# Mutating a minibinder against a Rhizophagus Cx9C protein

The target is the IMS import disulfide relay-system CHCH-CHCH-like Cx9C domain-containing protein from Rhizophagus, or possibly one domain of it.

Target sequence: MESTLEFVIKHCSTQLELYQRCIENNPKERYNCQKEKNELSKCSEDNNPLLKQIKEQCNEIIQAFEKCLNENETNPEKYCISLLRDLYDCTENVAAKINKKGK

Starting binder sequence: MKLTKKQKKFIKKIAKKLKKLSESDKTFFDIIVKLGKSKKTIKQLKKLAKAAIDKNEPFFSMLYEVLDFAEKNYDDMDEFIVYLLVEMKKQ

Predicted complex (target, then binder):
Amino acid sequence: MESTLEFVIKHCSTQLELYQRCIENNPKERYNCQKEKNELSKCSEDNNPLLKQIKEQCNEIIQAFEKCLNENETNPEKYCISLLRDLYDCTENVAAKINKKGK
Amino acid sequence: MKLTKKQKKFIKKIAKKLKKLSESDKTFFDIIVKLGKSKKTIKQLKKLAKAAIDKNEPFFSMLYEVLDFAEKNYDDMDEFIVYLLVEMKKQ
């Protein structure tokens, strides 16, 4: 089972190269590379089974974590640390379930 | 944009560490760093990674190093991730 990182290297290398070239050609204008950024994200997110399962099974934790960051700009480590730990555990649990079935 | 020698050395180091991680840890890394869409959010994630070190010291220490480097060098983690992925591909 592949992580999002390994999936991109193996299956999204064209999109990766195009985004890299755009960044190198537009060092001060990140807006100019939004299309290449979106295409890379689409490739990595639409086709990676592990990421898809994590987003489906850990969605509530992800959303709560993002909300916590938005509400706690200065002291996130005080108010949001338990959500980070929960998300880490959730991703590990999802991956463990998939690996157990794949074996 | 041209990476300095110091930046290239750091990226090579992190790419080696990433390749040794479990697939779940690599995916968690990707999820967290992609939330870093501004220097403010990168700083928030850096503080959280430091606070989480006791959960998994090698992983969260590496995550802290990455976020600290990114805060100093980038406005957006997505650009930094590209350089990491390119380096991982080379290795």

All structures and changes in binding described here are computational predictions, with no measurement to confirm them.

## Binder helices 2 and 5 and their neighbors

The first variant is p.Lys55Glu/p.Leu85Arg. In the starting binder, our initial parent sequence, Lys55 lies against target Tyr88 and forms a salt bridge with Asp89, while Leu85 nestles among target Leu5, Val8, Ile9 and Leu16. The variant ranks worse and is set aside. Glu55 puts a negative charge beside Asp89, and Arg85 brings charge into a hydrophobic patch, keeping only Val8 and Leu16. Either mismatch could explain the result.

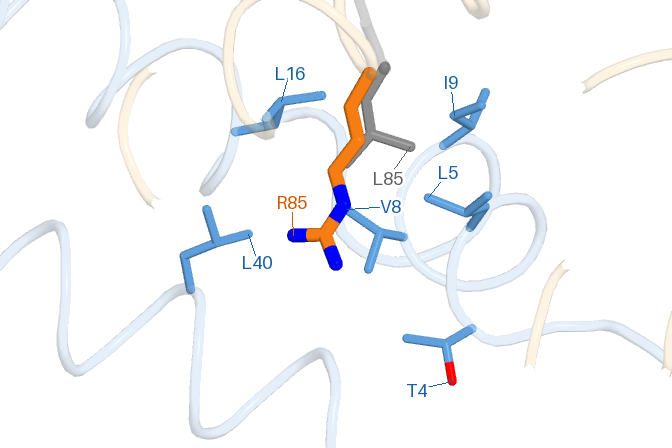
p.Leu85Arg near target Leu5, Val8, Ile9 and Leu16, with the old side chain gray, the new one orange and target residues blue. In every panel, a dashed line is a polar contact in that particular model; the description keeps to bonds found in a majority of the models.

In p.Leu35Met/p.Asp75Pro, the original leucine touches target Phe65 and Glu66, and the aspartate pairs with target Arg30. The ranking is essentially unchanged, so the parent sequence stays. Methionine, also nonpolar, keeps leucine's partners, while proline makes no lasting contact. The salt bridge from this loop appears dispensable.

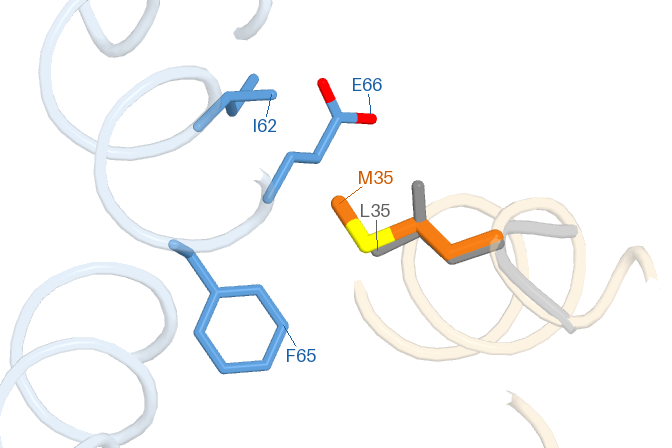
p.Leu35Met with target Ile62, Phe65 and Glu66.

Next comes p.Leu18Gln/p.Phe28Asp. Binder Leu18 rests against target Leu5, and Phe28 covers target Leu84, Leu87, Tyr88 and Thr91. This pair is predicted to bind more weakly and is dropped. Gln18 only grazes Leu5. Asp28 hydrogen-bonds to Thr91, but loses both leucines and sits near negatively charged Glu92. The new bond probably cannot repay the lost hydrophobic contact and added repulsion.

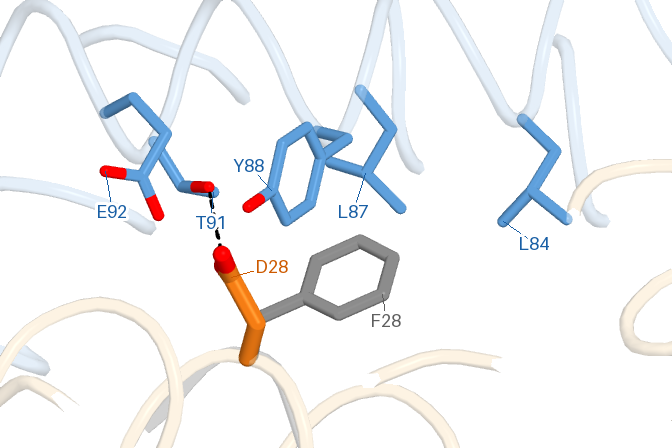
p.Phe28Asp with target Leu84, Leu87, Tyr88, Thr91 and Glu92.

The variant p.Tyr74Glu/p.Glu79Gln changes a loop tyrosine with no stable target contact and a glutamate that touches target Ile23 and pairs with Arg30. It ranks about level with the parent sequence and is not kept. Glu74 also stays clear of the target. Gln79 retains both neighbors and hydrogen-bonds to Arg30, suggesting that a neutral polar group can serve here.

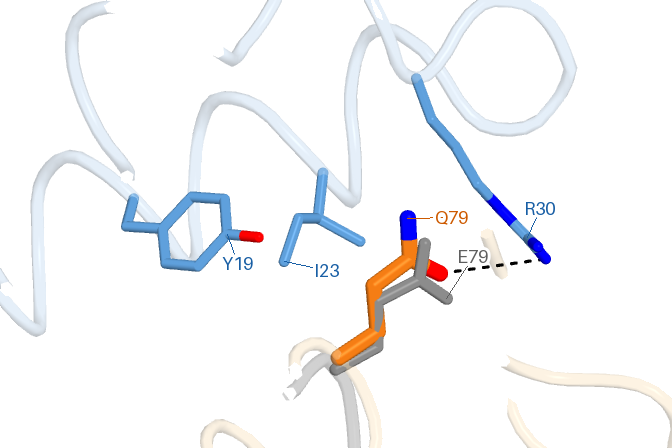
p.Glu79Gln with target Tyr19, Ile23 and Arg30.

## Helix 3 and the start of helix 2

Before p.Ser24Asn/p.Gln44His, binder Ser24 only skims target Thr91, Glu92 and Ala95. Gln44 touches target Leu69 and Pro76 and hydrogen-bonds to the backbone of Leu69 and Asn72. Predicted binding hardly moves, and the parent sequence stands. Asn24 remains peripheral, and His44 preserves everything except the Asn72 bond, which may be why the exchange is tolerated.

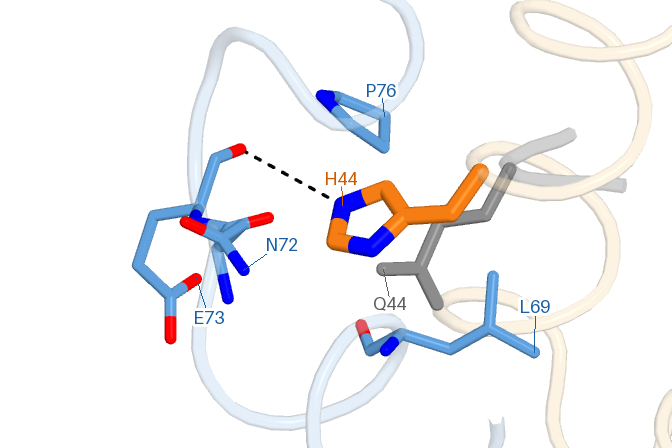
p.Gln44His with target Leu69, Asn72, Glu73 and Pro76.

With p.Leu48Asp/p.Lys89Tyr, the binder replaces a leucine surrounded by target Phe65, Pro76, Glu77, Cys80 and Ile81, and a lysine lying along target Ile9. The variant ranks far worse and is discarded. Tyr89 still meets Ile9, but Asp48 keeps only Cys80, hydrogen-bonding to its backbone, and the binder shifts on the target. A carboxylate in this largely nonpolar pocket is the likelier cause, although the two mutations are not tested apart.

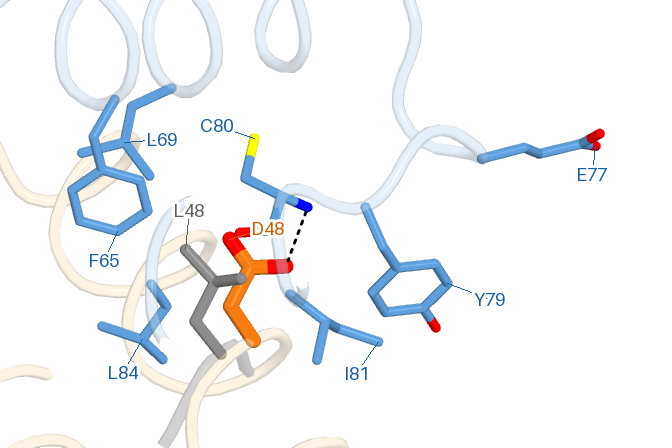
p.Leu48Asp with target Phe65, Glu77, Cys80, Ile81 and Leu84.

Now consider p.Glu23Asp/p.Tyr83Phe. Binder Glu23 hydrogen-bonds to the side chain and backbone of target Ser3, while Tyr83 has marginal contact with target Ile23 and Glu24. There is no clear change in rank, and neither mutation is retained. The shorter Asp23 touches target Glu2 and Ser3 without those bonds, and Phe83 settles against Ile23 and Glu24. Either the bonds matter little or the added packing offsets them.

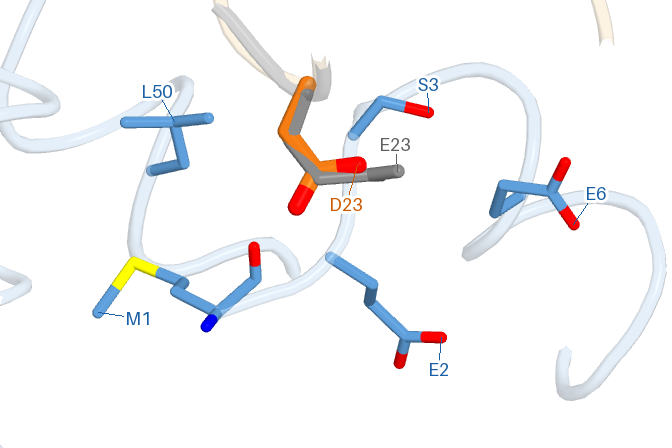
p.Glu23Asp with target Glu2, Ser3 and Glu6.

The variant p.Leu48Trp/p.Val86Gln returns to the leucine in the target's Phe65 pocket and also changes a valine touching target Leu16 and Gln20. It ranks far below the parent sequence, which remains in place. Trp48 reaches Phe65, Ile81 and Leu84 but loses Pro76, Glu77 and Cys80. Gln86 keeps valine's neighbors and adds hydrogen bonds to target Glu17 and Gln20. The large ring may fit the pocket poorly, though a cost from glutamine cannot be excluded.

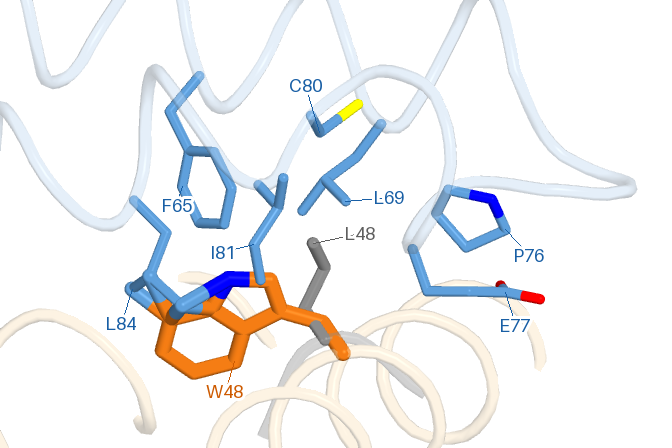
p.Leu48Trp with target Phe65, Pro76, Glu77, Cys80, Ile81 and Leu84.

In p.Ser24Ala/p.Asp30Tyr, the peripheral serine changes along with an aspartate that touches target Thr4 and Leu5 and hydrogen-bonds to Thr4. This variant is predicted to bind more tightly and becomes the parent sequence. Ala24 sits against target Thr91 and Glu92. Tyr30 keeps Thr4 and Leu5 as neighbors, extends to target Leu51 and Glu45, and hydrogen-bonds to Glu45. Its ring plausibly covers nonpolar surface that aspartate cannot, while alanine favors a helix, so both may contribute.

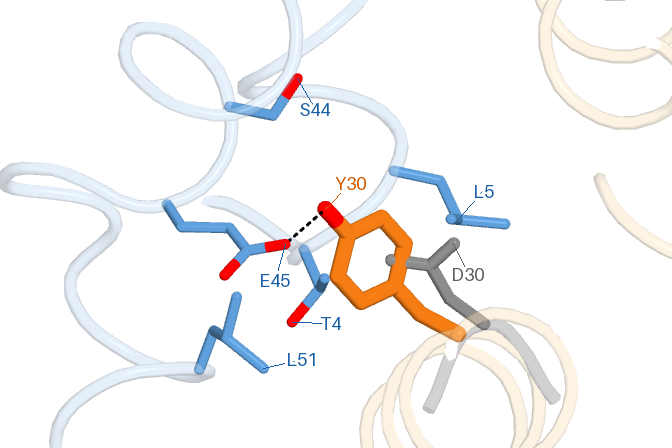
p.Asp30Tyr with target Thr4, Leu5, Glu45 and Leu51.

On this background, p.Leu48Ile/p.Tyr83Val alters the pocket leucine and a tyrosine that brushes target Gln20, Ile23 and Glu24. The ranking holds roughly steady, and the variant is not adopted. Ile48 keeps most of leucine's partners, exchanging Cys80 for Leu84, while Val83 has no lasting contact. Together with the aspartate and tryptophan results, this suggests that the pocket prefers a medium-sized aliphatic side chain.

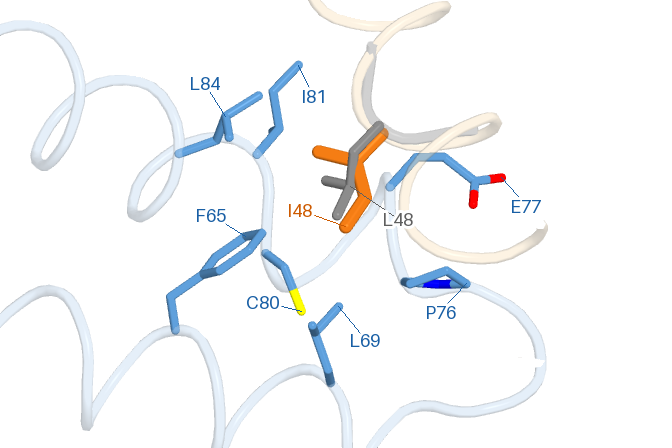
p.Leu48Ile with target Phe65, Pro76, Glu77, Cys80, Ile81 and Leu84.

## Polar contacts and the interface rim

The next pair is p.Lys34Arg/p.Asp76Asn. Binder Lys34 hydrogen-bonds to target Ser41 and forms a salt bridge with Glu45, while Asp76 pairs with target Lys37. Binding is predicted to be similar, leaving the parent sequence unchanged. Arg34 reproduces lysine's interactions, and Asn76 gives up its salt bridge. Binder Tyr30 switches its hydrogen bond from target Glu45 to Ser44, so that particular partner seems optional.

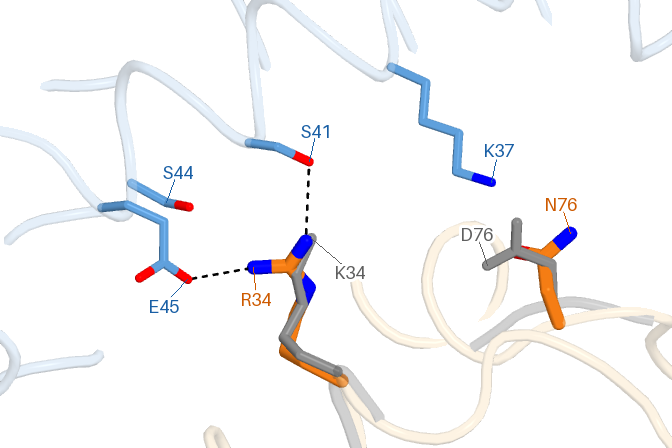
p.Lys34Arg/p.Asp76Asn with target Lys37, Ser41, Ser44 and Glu45.

For p.Met1Gln/p.Asp25Ile, the original methionine scarcely reaches target Gln20 and Glu24. The aspartate touches and hydrogen-bonds to target Tyr88 but lies near the like charge of Glu92. The variant ranks about the same and is left behind. Gln1 makes no stable contact, and Ile25 still leans on Tyr88. Losing the hydrogen bond and relieving the repulsion may roughly cancel.

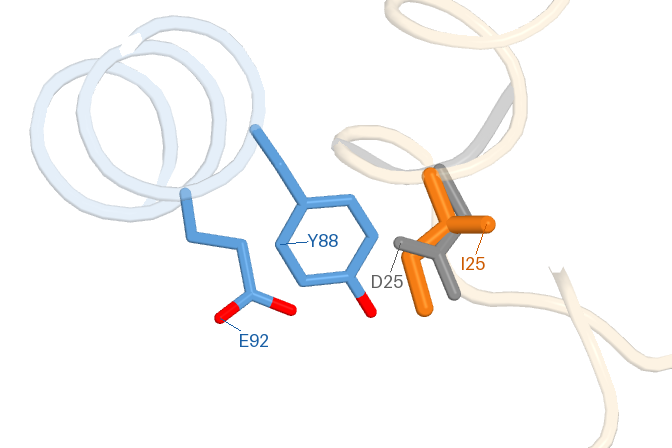
p.Asp25Ile with target Tyr88 and Glu92.

The variant p.Glu23Pro/p.Val86Met changes residues that, in the current parent sequence, touch only target Ser3 and Gln20, respectively. It ranks better, and both mutations are carried forward. Pro23 makes only glancing contact with target Ser3 and Leu50, whereas Met86 stretches across target Leu16, Glu17 and Gln20. The longer, flexible side chain probably covers more of this helix. Proline might also stabilize the start of binder helix 2, an effect the contacts cannot show.

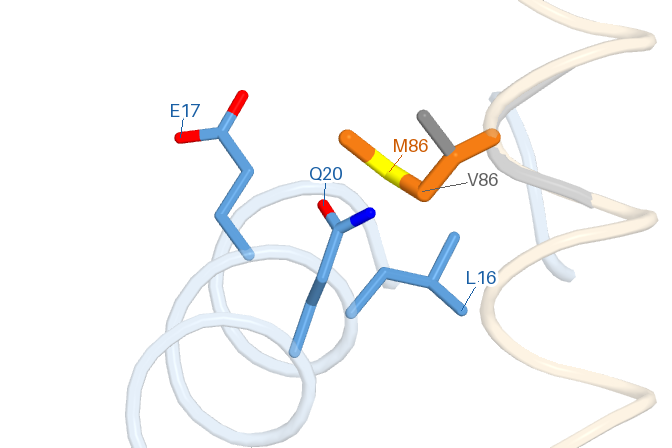
p.Val86Met with target Leu16, Glu17 and Gln20.

## Contacts along the central helices and at position 86

In p.Tyr30Gly/p.Gln44Glu, the binder gives up the ring spanning target Thr4, Leu5, Glu45 and Leu51, and the amide bonded to the backbone of target Leu69 and Asn72. Weaker binding is predicted, so the parent sequence stays. Gly30 hardly reaches Thr4 and Leu5, and glycine tends to destabilize helices. Glu44 touches target Leu69, Glu73 and Pro76, but its carboxylate cannot donate hydrogen bonds to backbone carbonyls. Both losses could matter.

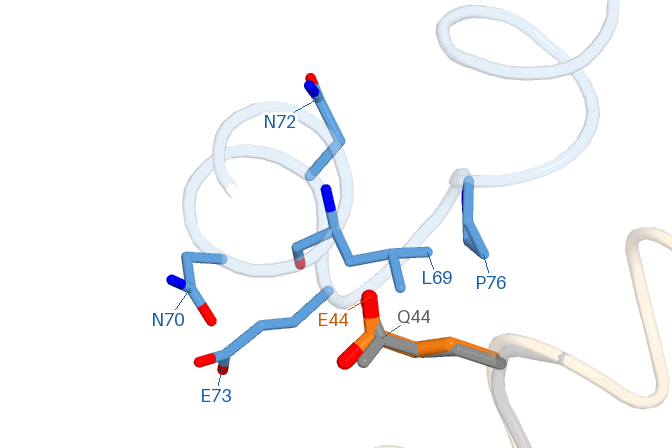
p.Gln44Glu with target Leu69, Asn72, Glu73 and Pro76.

The variant p.Tyr30Glu/p.Met86Phe replaces the same tyrosine and the methionine lying across target Leu16, Glu17 and Gln20. It ranks far worse and is rejected. Glu30 retains only target Thr4 and Leu5, Phe86 loses Glu17, and binder Lys34 loses its bonds to target Ser41 and Glu45. Aspartate, glycine and glutamate at position 30 all miss target Leu51, which supports a role for the ring, though the rigid Phe86 may share responsibility here.

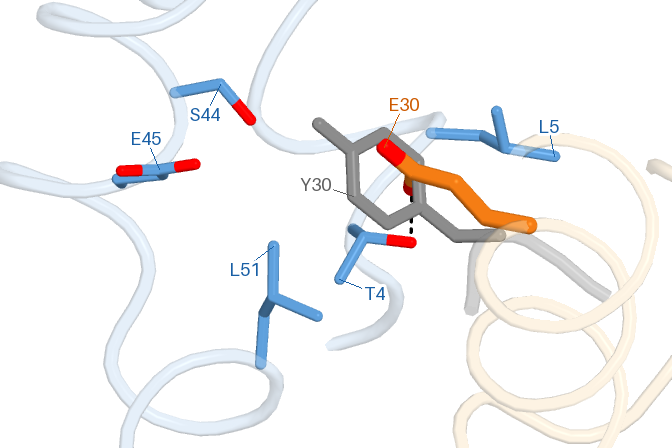
p.Tyr30Glu with target Thr4, Leu5, Glu45 and Leu51.

In p.Asp25Gln/p.Lys47Arg, the aspartate bonded to target Tyr88 changes along with a lysine that touches target Pro76 and Glu77 and hydrogen-bonds to the Thr74 backbone. The ranking is much the same, and the parent sequence is retained. Gln25 keeps the Tyr88 bond without repelling Glu92. Arg47 keeps the Thr74 bond and gains a salt bridge with Glu77, but loses Pro76. Elsewhere, binder Asp54 loses its salt bridge with target Arg85, so gains and losses may balance.

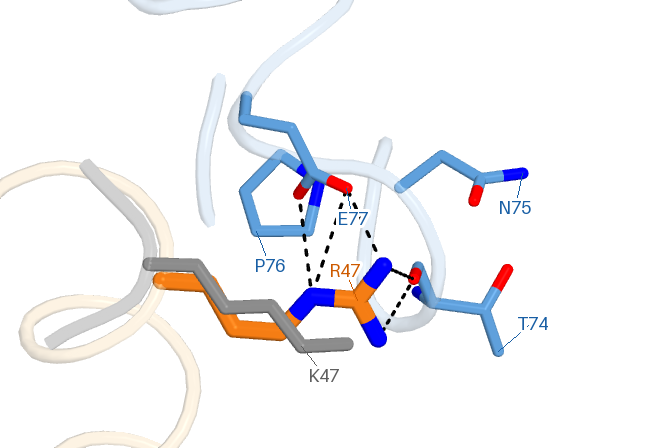
p.Lys47Arg with target Thr74, Pro76 and Glu77.

## What the target asks of a binder

The best design carries p.Glu23Pro/p.Ser24Ala/p.Asp30Tyr/p.Val86Met. It ranks far better than the starting binder, and its interface is predicted with confidence.

Final binder sequence: MKLTKKQKKFIKKIAKKLKKLSPADKTFFYIIVKLGKSKKTIKQLKKLAKAAIDKNEPFFSMLYEVLDFAEKNYDDMDEFIVYLLMEMKKQ

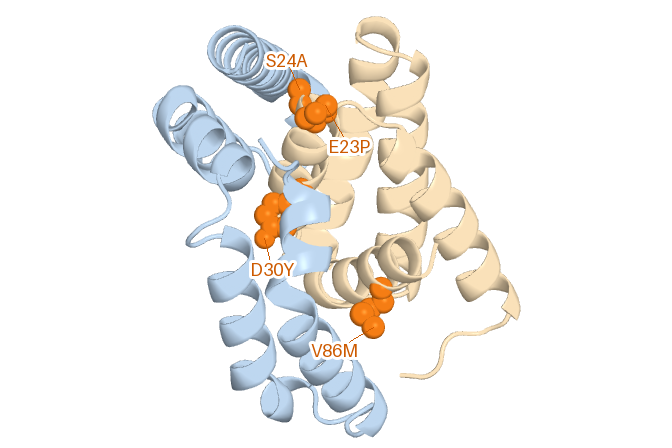
The final complex, with the target pale blue, the binder pale orange and side chains that differ from the start as orange spheres.

The predictions favor well-fitted hydrophobic side chains at the main contacts. Binder position 48 suits leucine or isoleucine against target Phe65 and Ile81. Phe28 covers target Leu84, Leu87 and Tyr88, while Leu18 and Leu85 meet the patch around target Leu5. Tyr30 reaching target Leu51 and Met86 lying along target Leu16 to Gln20 are also favored, with Ala24 and Pro23 as their respective companions. Because mutations come in pairs, each individual contribution remains an inference.

Among the polar contacts, the predictions favor a hydrogen-bond donor at binder position 44 and a positive charge at 55, facing target Asp89. Binder positions 25, 75, 76, 79 and 83 tolerate the replacements tried. The changes to avoid are those found in poorer-ranking variants: charge at the hydrophobic positions 28, 48 and 85, acids at 44 and 55, oversized rings at 48 and perhaps 86, and loss of the ring at 30. Added hydrogen bonds do not appear to make up for a poorly filled hydrophobic site.